# Mutating a minibinder against a Cellvibrio DUF306 domain-containing protein

The site on this DUF306 domain-containing protein from Cellvibrio mixed arginines and lysines with aromatic and aliphatic side chains, spread over helices, strands and loops. A 69-residue minibinder therefore had to cover nonpolar surface while accommodating the charged groups beside it. All structures and outcomes described here were computed, and none was measured.

Target sequence: MINKIALVVLLGGSSFAYADMSQQELAVGKWTIAPEWQQRFSPECRSMTIEFTRDQKIIRTTGELEYSSQAEFTKVGDKIRIDEKLIDSNSKLSCGYKSAEAVISHLNQNAYFSVSQDRLYYYRSDKEKSLVVFSRTK

Starting binder: FEGMDELTLFISDEQAEKLKEAFLANGYPDLIRQRGENEFSFYYDPSNDSEEVERIMLNRLDEIRREAQ

Predicted structure:
Amino acid sequence: MINKIALVVLLGGSSFAYADMSQQELAVGKWTIAPEWQQRFSPECRSMTIEFTRDQKIIRTTGELEYSSQAEFTKVGDKIRIDEKLIDSNSKLSCGYKSAEAVISHLNQNAYFSVSQDRLYYYRSDKEKSLVVFSRTK
Amino acid sequence: FEGMDELTLFISDEQAEKLKEAFLANGYPDLIRQRGENEFSFYYDPSNDSEEVERIMLNRLDEIRREAQ
């Protein structure tokens, strides 16, 4: 039945009272590499996607690799730092990564983001220009 | 490399080696770092026009890819 929708409406009412959205809330949804950034990637690496969920999980795909993680977000200046702990993976290899653990290990050293409209800017540190730009897909 | 501008590309070792040749040939320093299995960062002085550096390198990358076809 639609009882869950009624609960969402009540939460929506609360959200209405607080119109400002954090970077974390703005990131919720699905993202893929922006078209103008794809040339920087080998063709097999261009299908990368990132989905941020409302319950602070991240679902990533890159080629055939797919994994999900529990994310912790920390505000650092005008960016959000991401720390991920793996939940599940299909254990495929893609784009030079040997496992989801290898991806997460690499990203925990280099993962920050900011959101502006339908652009997600991904950074290696809080002081550098974006490493990759993503476009929202939904 | 503190104080330097950065161009990062997600490419193979072979492509990175050929791009290094072009990077050096254009007078940029031998400051290339492999940051992951197929992730390479090219560093250059901020006095350079970043759009020009990117164009030079991305054009060369396109050539390399076509030559490998």

Each step mutated the working design, the best one up to that point, and was compared with it.

## 1. Binder positions 41 and 58

Threonine in place of Ser41 and alanine in place of Leu58 produced much looser predicted binding. No reliable pose emerged. Ser41, in strand 3, had only grazed target Arg124, whereas Leu58, in helix 2, had packed against target Gln39 and Arg40. Alanine probably covered less of that patch, although threonine may also have contributed.

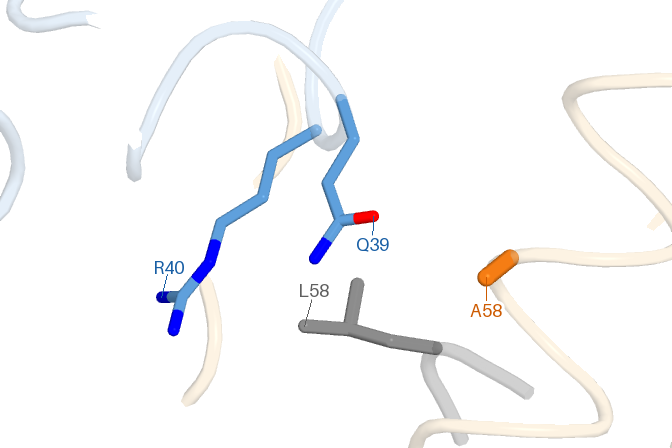
Alanine in place of binder Leu58 near target Gln39 and Arg40, with the old side chain gray, the new one orange and target residues blue. Here and below, any dashes link polar atoms that lie close in one sampled model; some don't hold up in repeat predictions, and the text doesn't count them.

## 2. Binder positions 35 and 38

With tyrosine in place of Arg35 and valine in place of Asn38, the target was predicted to find the binder a tighter partner. In strand 2, tyrosine kept the packing on target Arg124, removed a like-charge pairing with it, and hydrogen-bonded through its backbone to target His106. In the following loop, valine traded a hydrogen bond to the target's Cys95 backbone for packing on Gly96 and Tyr97, while binder Glu37 left Gly96. Reduced repulsion and new nonpolar contact could each have helped. Both mutations were retained.

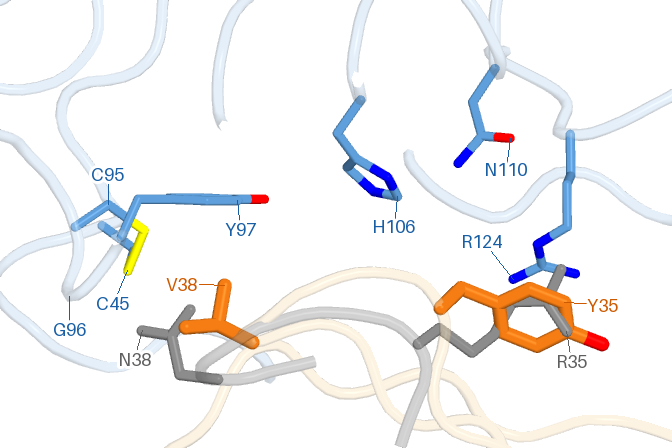
Tyrosine and valine in place of binder Arg35 and Asn38, with target Cys95, Gly96, Tyr97, His106 and Arg124.

## 3. Binder positions 54 and 65

Methionine in place of Glu54 and lysine in place of Arg65, both in helix 2, made a far poorer predicted binder. Its pose was uncertain. Methionine could not replace the salt bridge to target Arg40, and lysine might not have reproduced arginine's hydrogen bonds to the target backbone at Gln39 and Phe41.

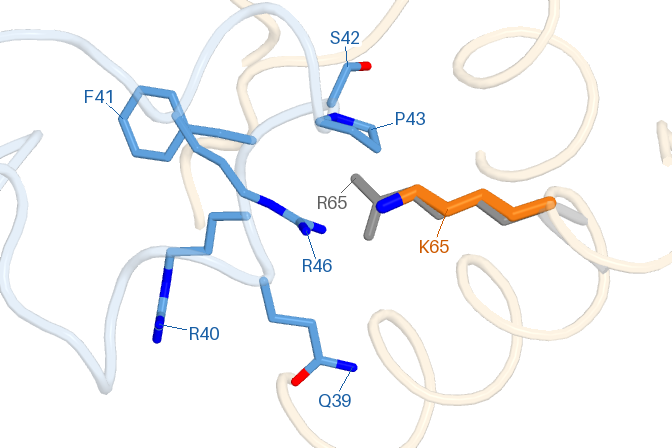
Lysine in place of binder Arg65, overlaid on the earlier pose near target Gln39, Phe41 and Arg46.

## 4. Binder positions 10 and 15

The binder received tyrosine in place of Phe10 and arginine in place of Gln15, and its predicted affinity fell sharply. No dependable complex was modelled. Phe10, in strand 1, had paired backbone to backbone with target Arg40 and Ser42 and packed on Phe41, Leu131 and Val132, a nonpolar setting that might not suit a hydroxyl. Gln15, in helix 1, had only brushed target Ser42, and arginine there added positive charge near a basic site.

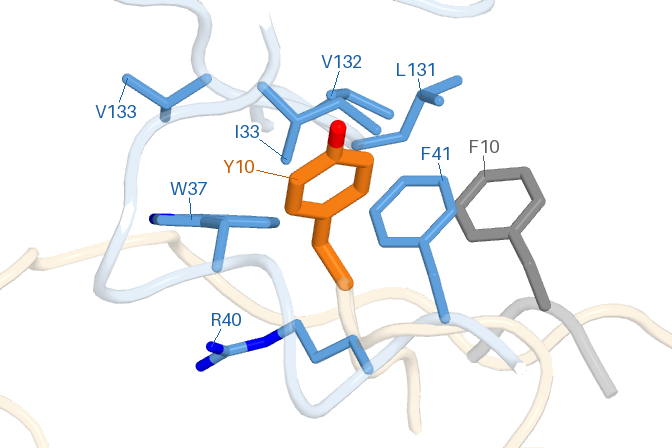
Tyrosine in place of binder Phe10, overlaid on the earlier pose among target Phe41, Leu131 and Val132.

## 5. Binder positions 39 and 41

Methionine in place of Glu39 and valine in place of Ser41, both in strand 3, produced looser predicted binding. Methionine packed on target His106 and Leu131 but gave up a hydrogen bond to His106 and a salt bridge with Arg124. Valine lost the hydrogen bond that serine by then made to target Arg124. The added packing apparently did not compensate.

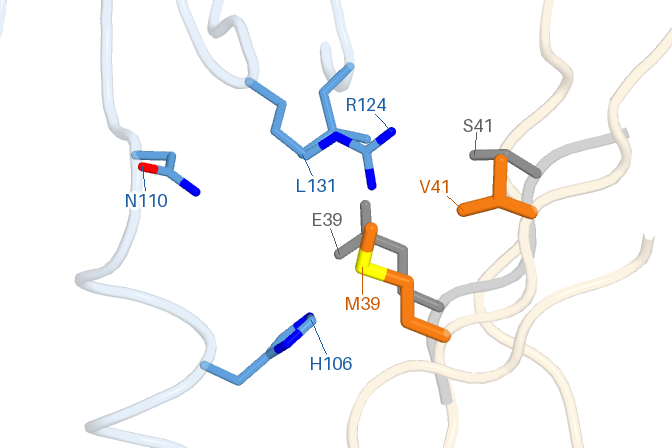
Methionine and valine in place of binder Glu39 and Ser41, with target His106, Arg124 and Leu131.

## 6. Binder positions 41 and 61

Given alanine in place of Ser41 and histidine in place of Leu61, the binder was expected to be a much looser partner. It could not be placed reliably. Alanine lacked the hydroxyl that had bonded to target Arg124. Leu61, in helix 2, had hardly reached target Gln39, so its contacts explained little.

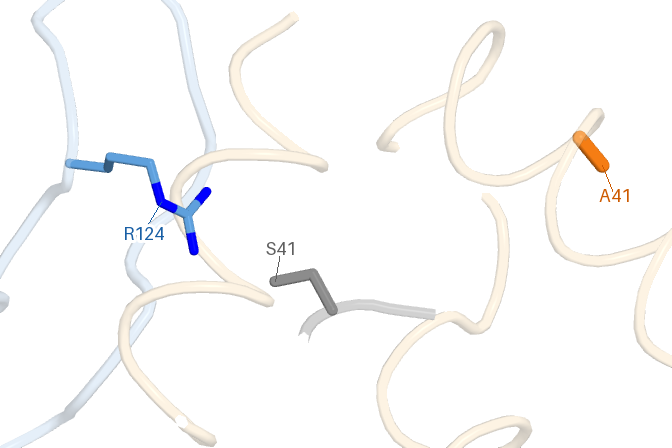
Alanine in place of binder Ser41, overlaid on the earlier pose beside target Arg124.

## 7. Binder positions 37 and 39

Lysine in place of Glu37 and asparagine in place of Glu39 made a much poorer predicted binder. Glu37, in a loop, had packed on target Tyr97 and Lys98 and hydrogen-bonded to the Lys98 backbone, but lysine merely skimmed Gly96. The short, neutral asparagine held neither target His106 nor Arg124. Losing acidic groups against a basic surface was a plausible cause.

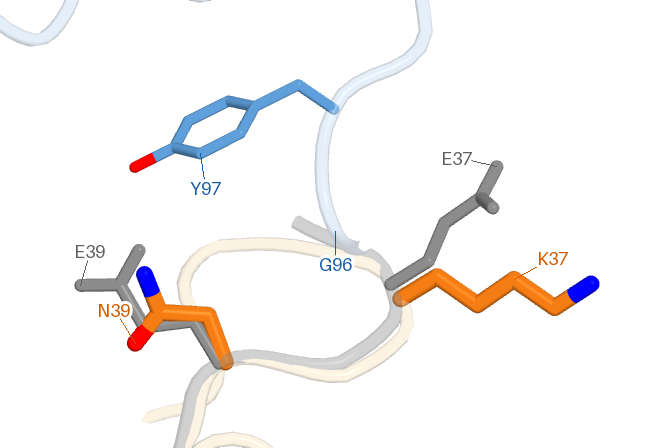
Lysine and asparagine in place of binder Glu37 and Glu39, with the old binder overlaid on the new pose near target Gly96 and Tyr97.

## 8. Binder positions 15 and 65

Glutamate was introduced in place of Gln15 and tryptophan in place of Arg65, and predicted affinity rose. Glutamate turned a marginal contact with target Ser42 into a hydrogen bond. Tryptophan gave up arginine's hydrogen bonds but laid its broad ring against target Phe41, Ser42, Pro43 and Arg46, also removing a like charge near Arg46. These gains apparently outweighed the loss of binder Phe10's packing on target Leu131 and of hydrogen bonds from binder Leu58 and Asp62 to target Gln39. Both mutations were carried forward.

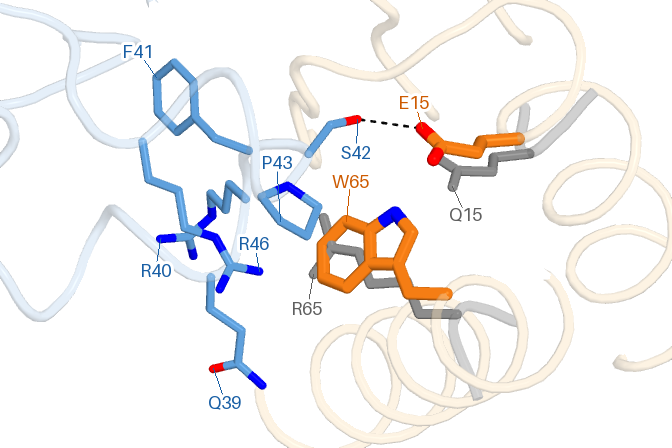
Tryptophan and glutamate in place of binder Arg65 and Gln15, with target Phe41, Ser42, Pro43 and Arg46.

## 9. Binder positions 11 and 39

Valine in place of Ile11 and alanine in place of Glu39 produced far looser modelled binding. Loop position 11 stayed at the fringe, near target Ser42. Alanine lost the bonds to target His106 and Arg124, which seemed the likelier cause.

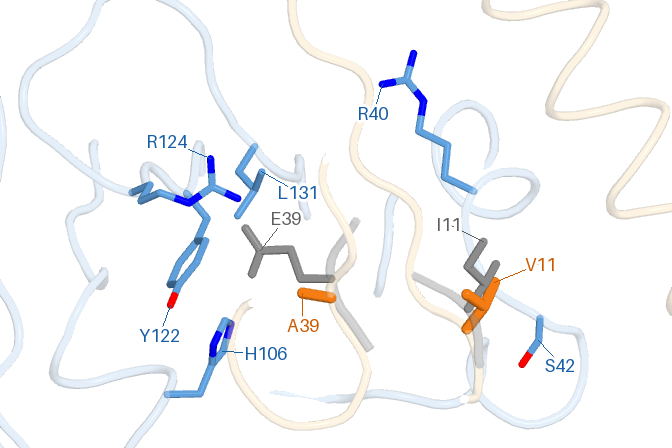
Alanine and valine in place of binder Glu39 and Ile11, with target Arg40, Ser42, His106 and Arg124.

## 10. Binder positions 11 and 41

With tyrosine in place of Ile11 and glutamine in place of Ser41, the target was predicted to find a far looser partner. The pose was unresolved. Both replacements were larger: tyrosine might have crowded the backbone pairing at binder Phe10, and glutamine might not have fitted where serine had bonded to target Arg124.

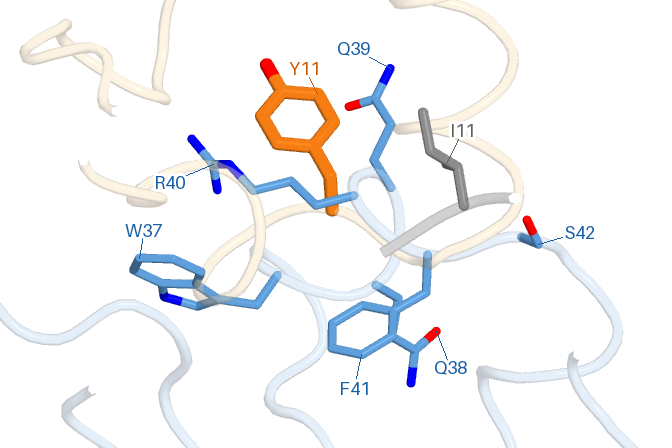
Tyrosine in place of binder Ile11, overlaid on the earlier pose near target Trp37, Arg40 and Ser42.

## 11. Binder positions 12 and 36

Histidine in place of Ser12 and leucine in place of Gly36 made a far poorer predicted binder. No credible pose was found. These loop residues had only grazed target Ser42 and His106, respectively, so contacts did not explain the result. Replacing a flexible glycine might have strained its loop.

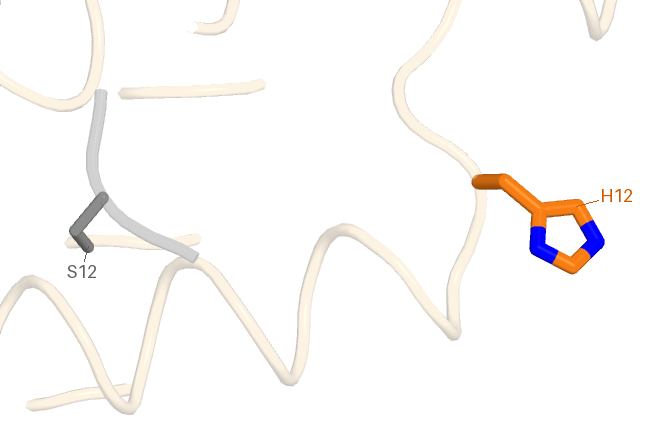
Histidine in place of binder Ser12, overlaid on the earlier pose, with no target residue close enough to draw.

## 12. Binder positions 12 and 37

Isoleucine was put in place of Ser12 and aspartate in place of Glu37, and expected affinity dropped steeply. The binder had no settled pose. Aspartate kept the charge but might have been too short to engage target Tyr97 and Lys98. Isoleucine could also have disturbed the loop near target Ser42.

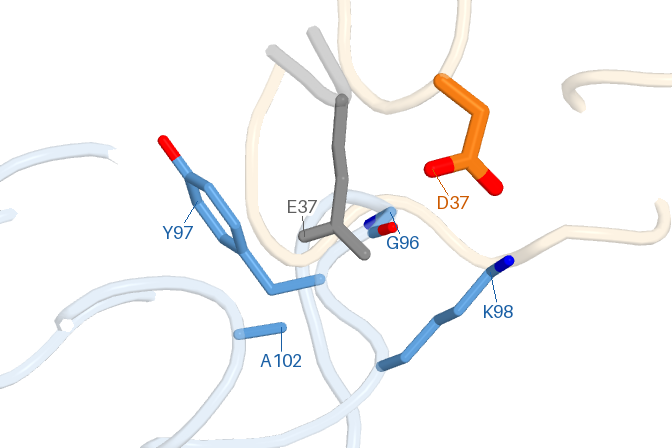
Aspartate in place of binder Glu37, overlaid on the earlier pose near target Tyr97 and Lys98.

## 13. Binder positions 11 and 58

Asparagine in place of both Ile11 and Leu58 produced much looser predicted binding. No trustworthy pose resulted. Leu58 had packed on target Gln39, while Ile11 had lain just within reach of target Arg40 and Ser42. Polar replacements might have weakened that packing or the binder's own fold.

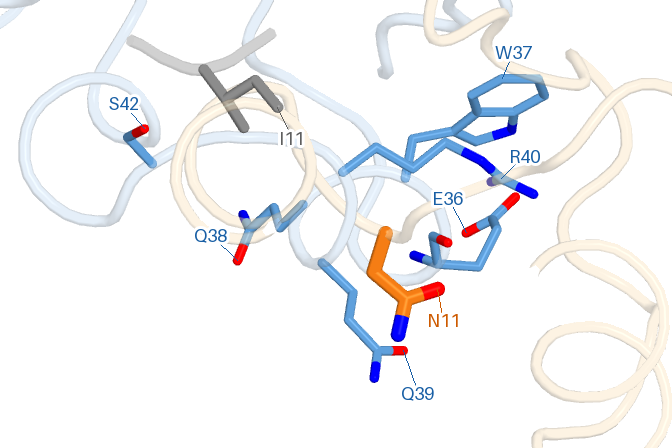
Asparagine in place of binder Ile11, overlaid on the earlier pose near target Gln39, Arg40 and Ser42.

## 14. Binder positions 21 and 62

With alanine in place of Glu21 and threonine in place of Asp62, the binder was predicted to be a tighter partner. Neither position, in helices 1 and 2 respectively, contacted the target steadily before or after, so direct contacts did not account for the gain. Binder Glu39 acquired a hydrogen bond to target Tyr122, perhaps through a small shift in pose. Both mutations joined the working design.

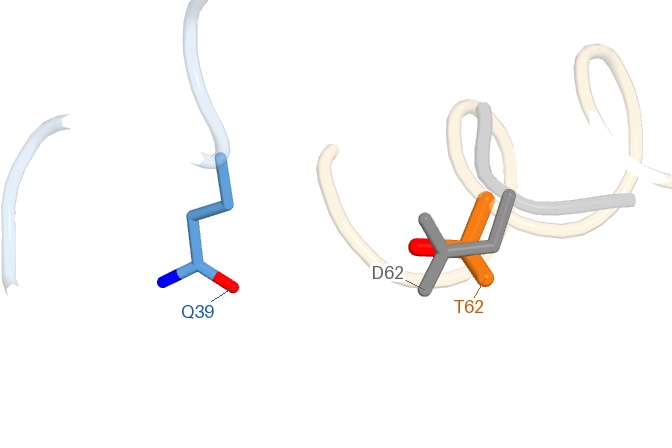
Threonine in place of binder Asp62, with target Gln39.

## 15. Binder positions 37 and 54

Serine in place of Glu37 and lysine in place of Glu54 made a much poorer predicted binder. Serine scarcely reached target Gly96 and Tyr97 and lost the hold on Lys98. Lysine abolished the salt bridge with target Arg40, probably turning attraction into repulsion. Elsewhere, binder Glu6 lost its salt bridge with target Lys127, binder Glu39 parted from target Tyr122, and binder Glu15 approached the like-charged target Glu44.

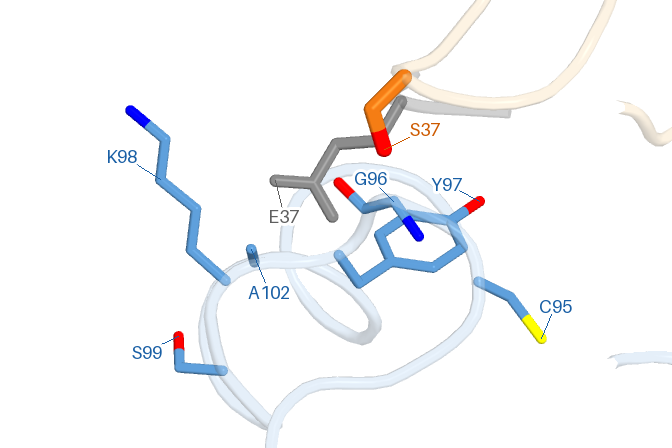
Serine in place of binder Glu37, with target Gly96, Tyr97 and Lys98.

## 16. Binder positions 15 and 35

The binder took threonine in place of Glu15 and isoleucine in place of Tyr35, and its computed affinity fell markedly. Its placement was unreliable. Threonine might have fallen short of target Ser42, and branched isoleucine lacked the flat ring that had rested on target Arg124.

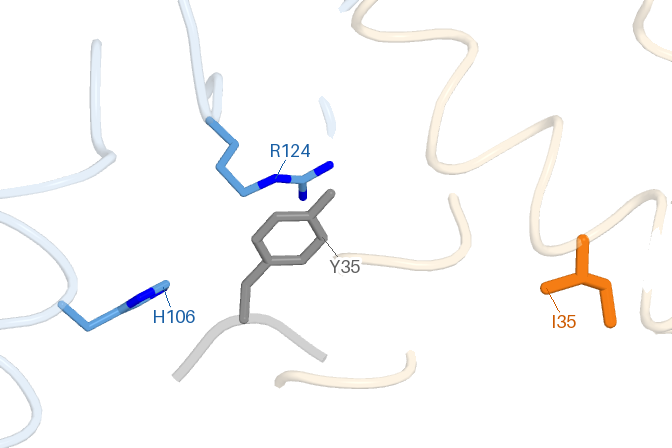
Isoleucine in place of binder Tyr35, overlaid on the earlier pose near target His106 and Arg124.

## 17. Binder positions 8 and 37

Aspartate in place of Thr8 and methionine in place of Glu37 produced far looser predicted binding. The modelled arrangement was uncertain. Aspartate put a charge in strand 1 where threonine had packed on nonpolar target Leu131, and methionine lacked the carboxylate for bonding to the target's Lys98 backbone. Either could have been responsible.

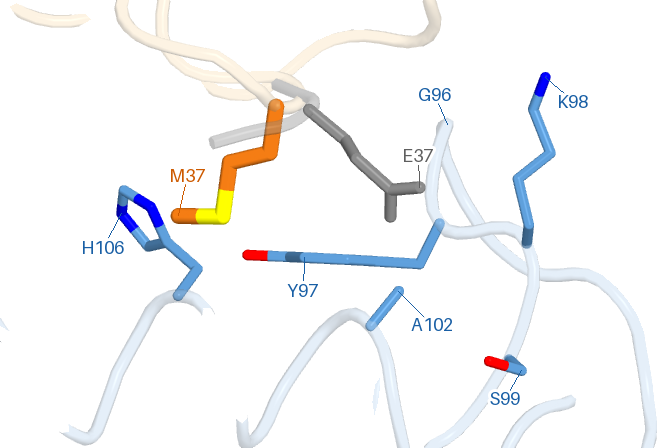
Methionine in place of binder Glu37, with target Gly96, Tyr97 and Lys98.

## What the predictions favored at this site

The best design came from step 14 and carried Glu15, Ala21, Tyr35, Val38, Thr62 and Trp65. It was predicted to bind far better than the starting binder, with a confidently modelled interface.

Final binder: FEGMDELTLFISDEEAEKLKAAFLANGYPDLIRQYGEVEFSFYYDPSNDSEEVERIMLNRLTEIWREAQ

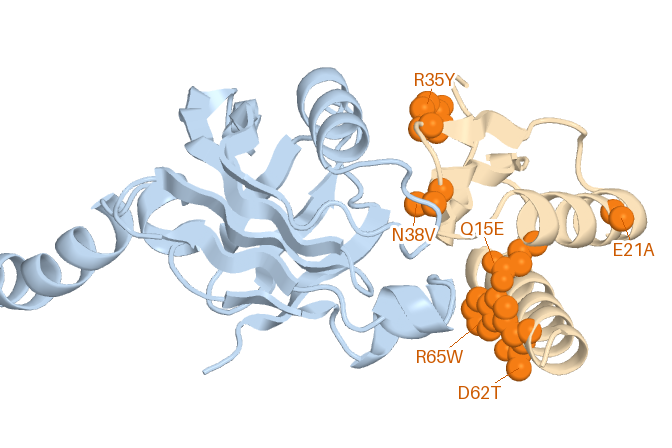
The final complex, with the target pale blue, the binder pale orange and side chains that differ from the start as orange spheres.

Because mutations came in pairs, individual preferences remained inferences. The predictions favored acidic binder residues facing the target's basic ones: Glu6 at Arg124 and Lys127, Glu37 at Lys98, Glu39 at Arg124, His106 and Tyr122, and Glu54 at Arg40. They also favored hydrogen-bonding side chains, with binder Ser41 and Tyr43 at target Arg124 and binder Glu15 at target Ser42.

Binder Phe10 supplied backbone pairing and a nonpolar ring against target Phe41 and Val132, flanked by binder Thr8 on target Leu131 and binder Leu9 on target Arg40. Uncharged aromatics at binder positions 35 and 65 appeared to suit target Arg124 and the Phe41–Arg46 stretch, while aliphatic binder Val38 and Leu58 covered target Gly96–Tyr97 and Gln39–Arg40, respectively.

The predictions argued against positive charge facing the target's arginines and lysines, and against replacing binder Glu37, Glu39, Ser41, Glu54 or Leu58. Every variant altering binder Ile11, Ser12 or Gly36 also fared poorly, so slight target contact did not make a position safe to change.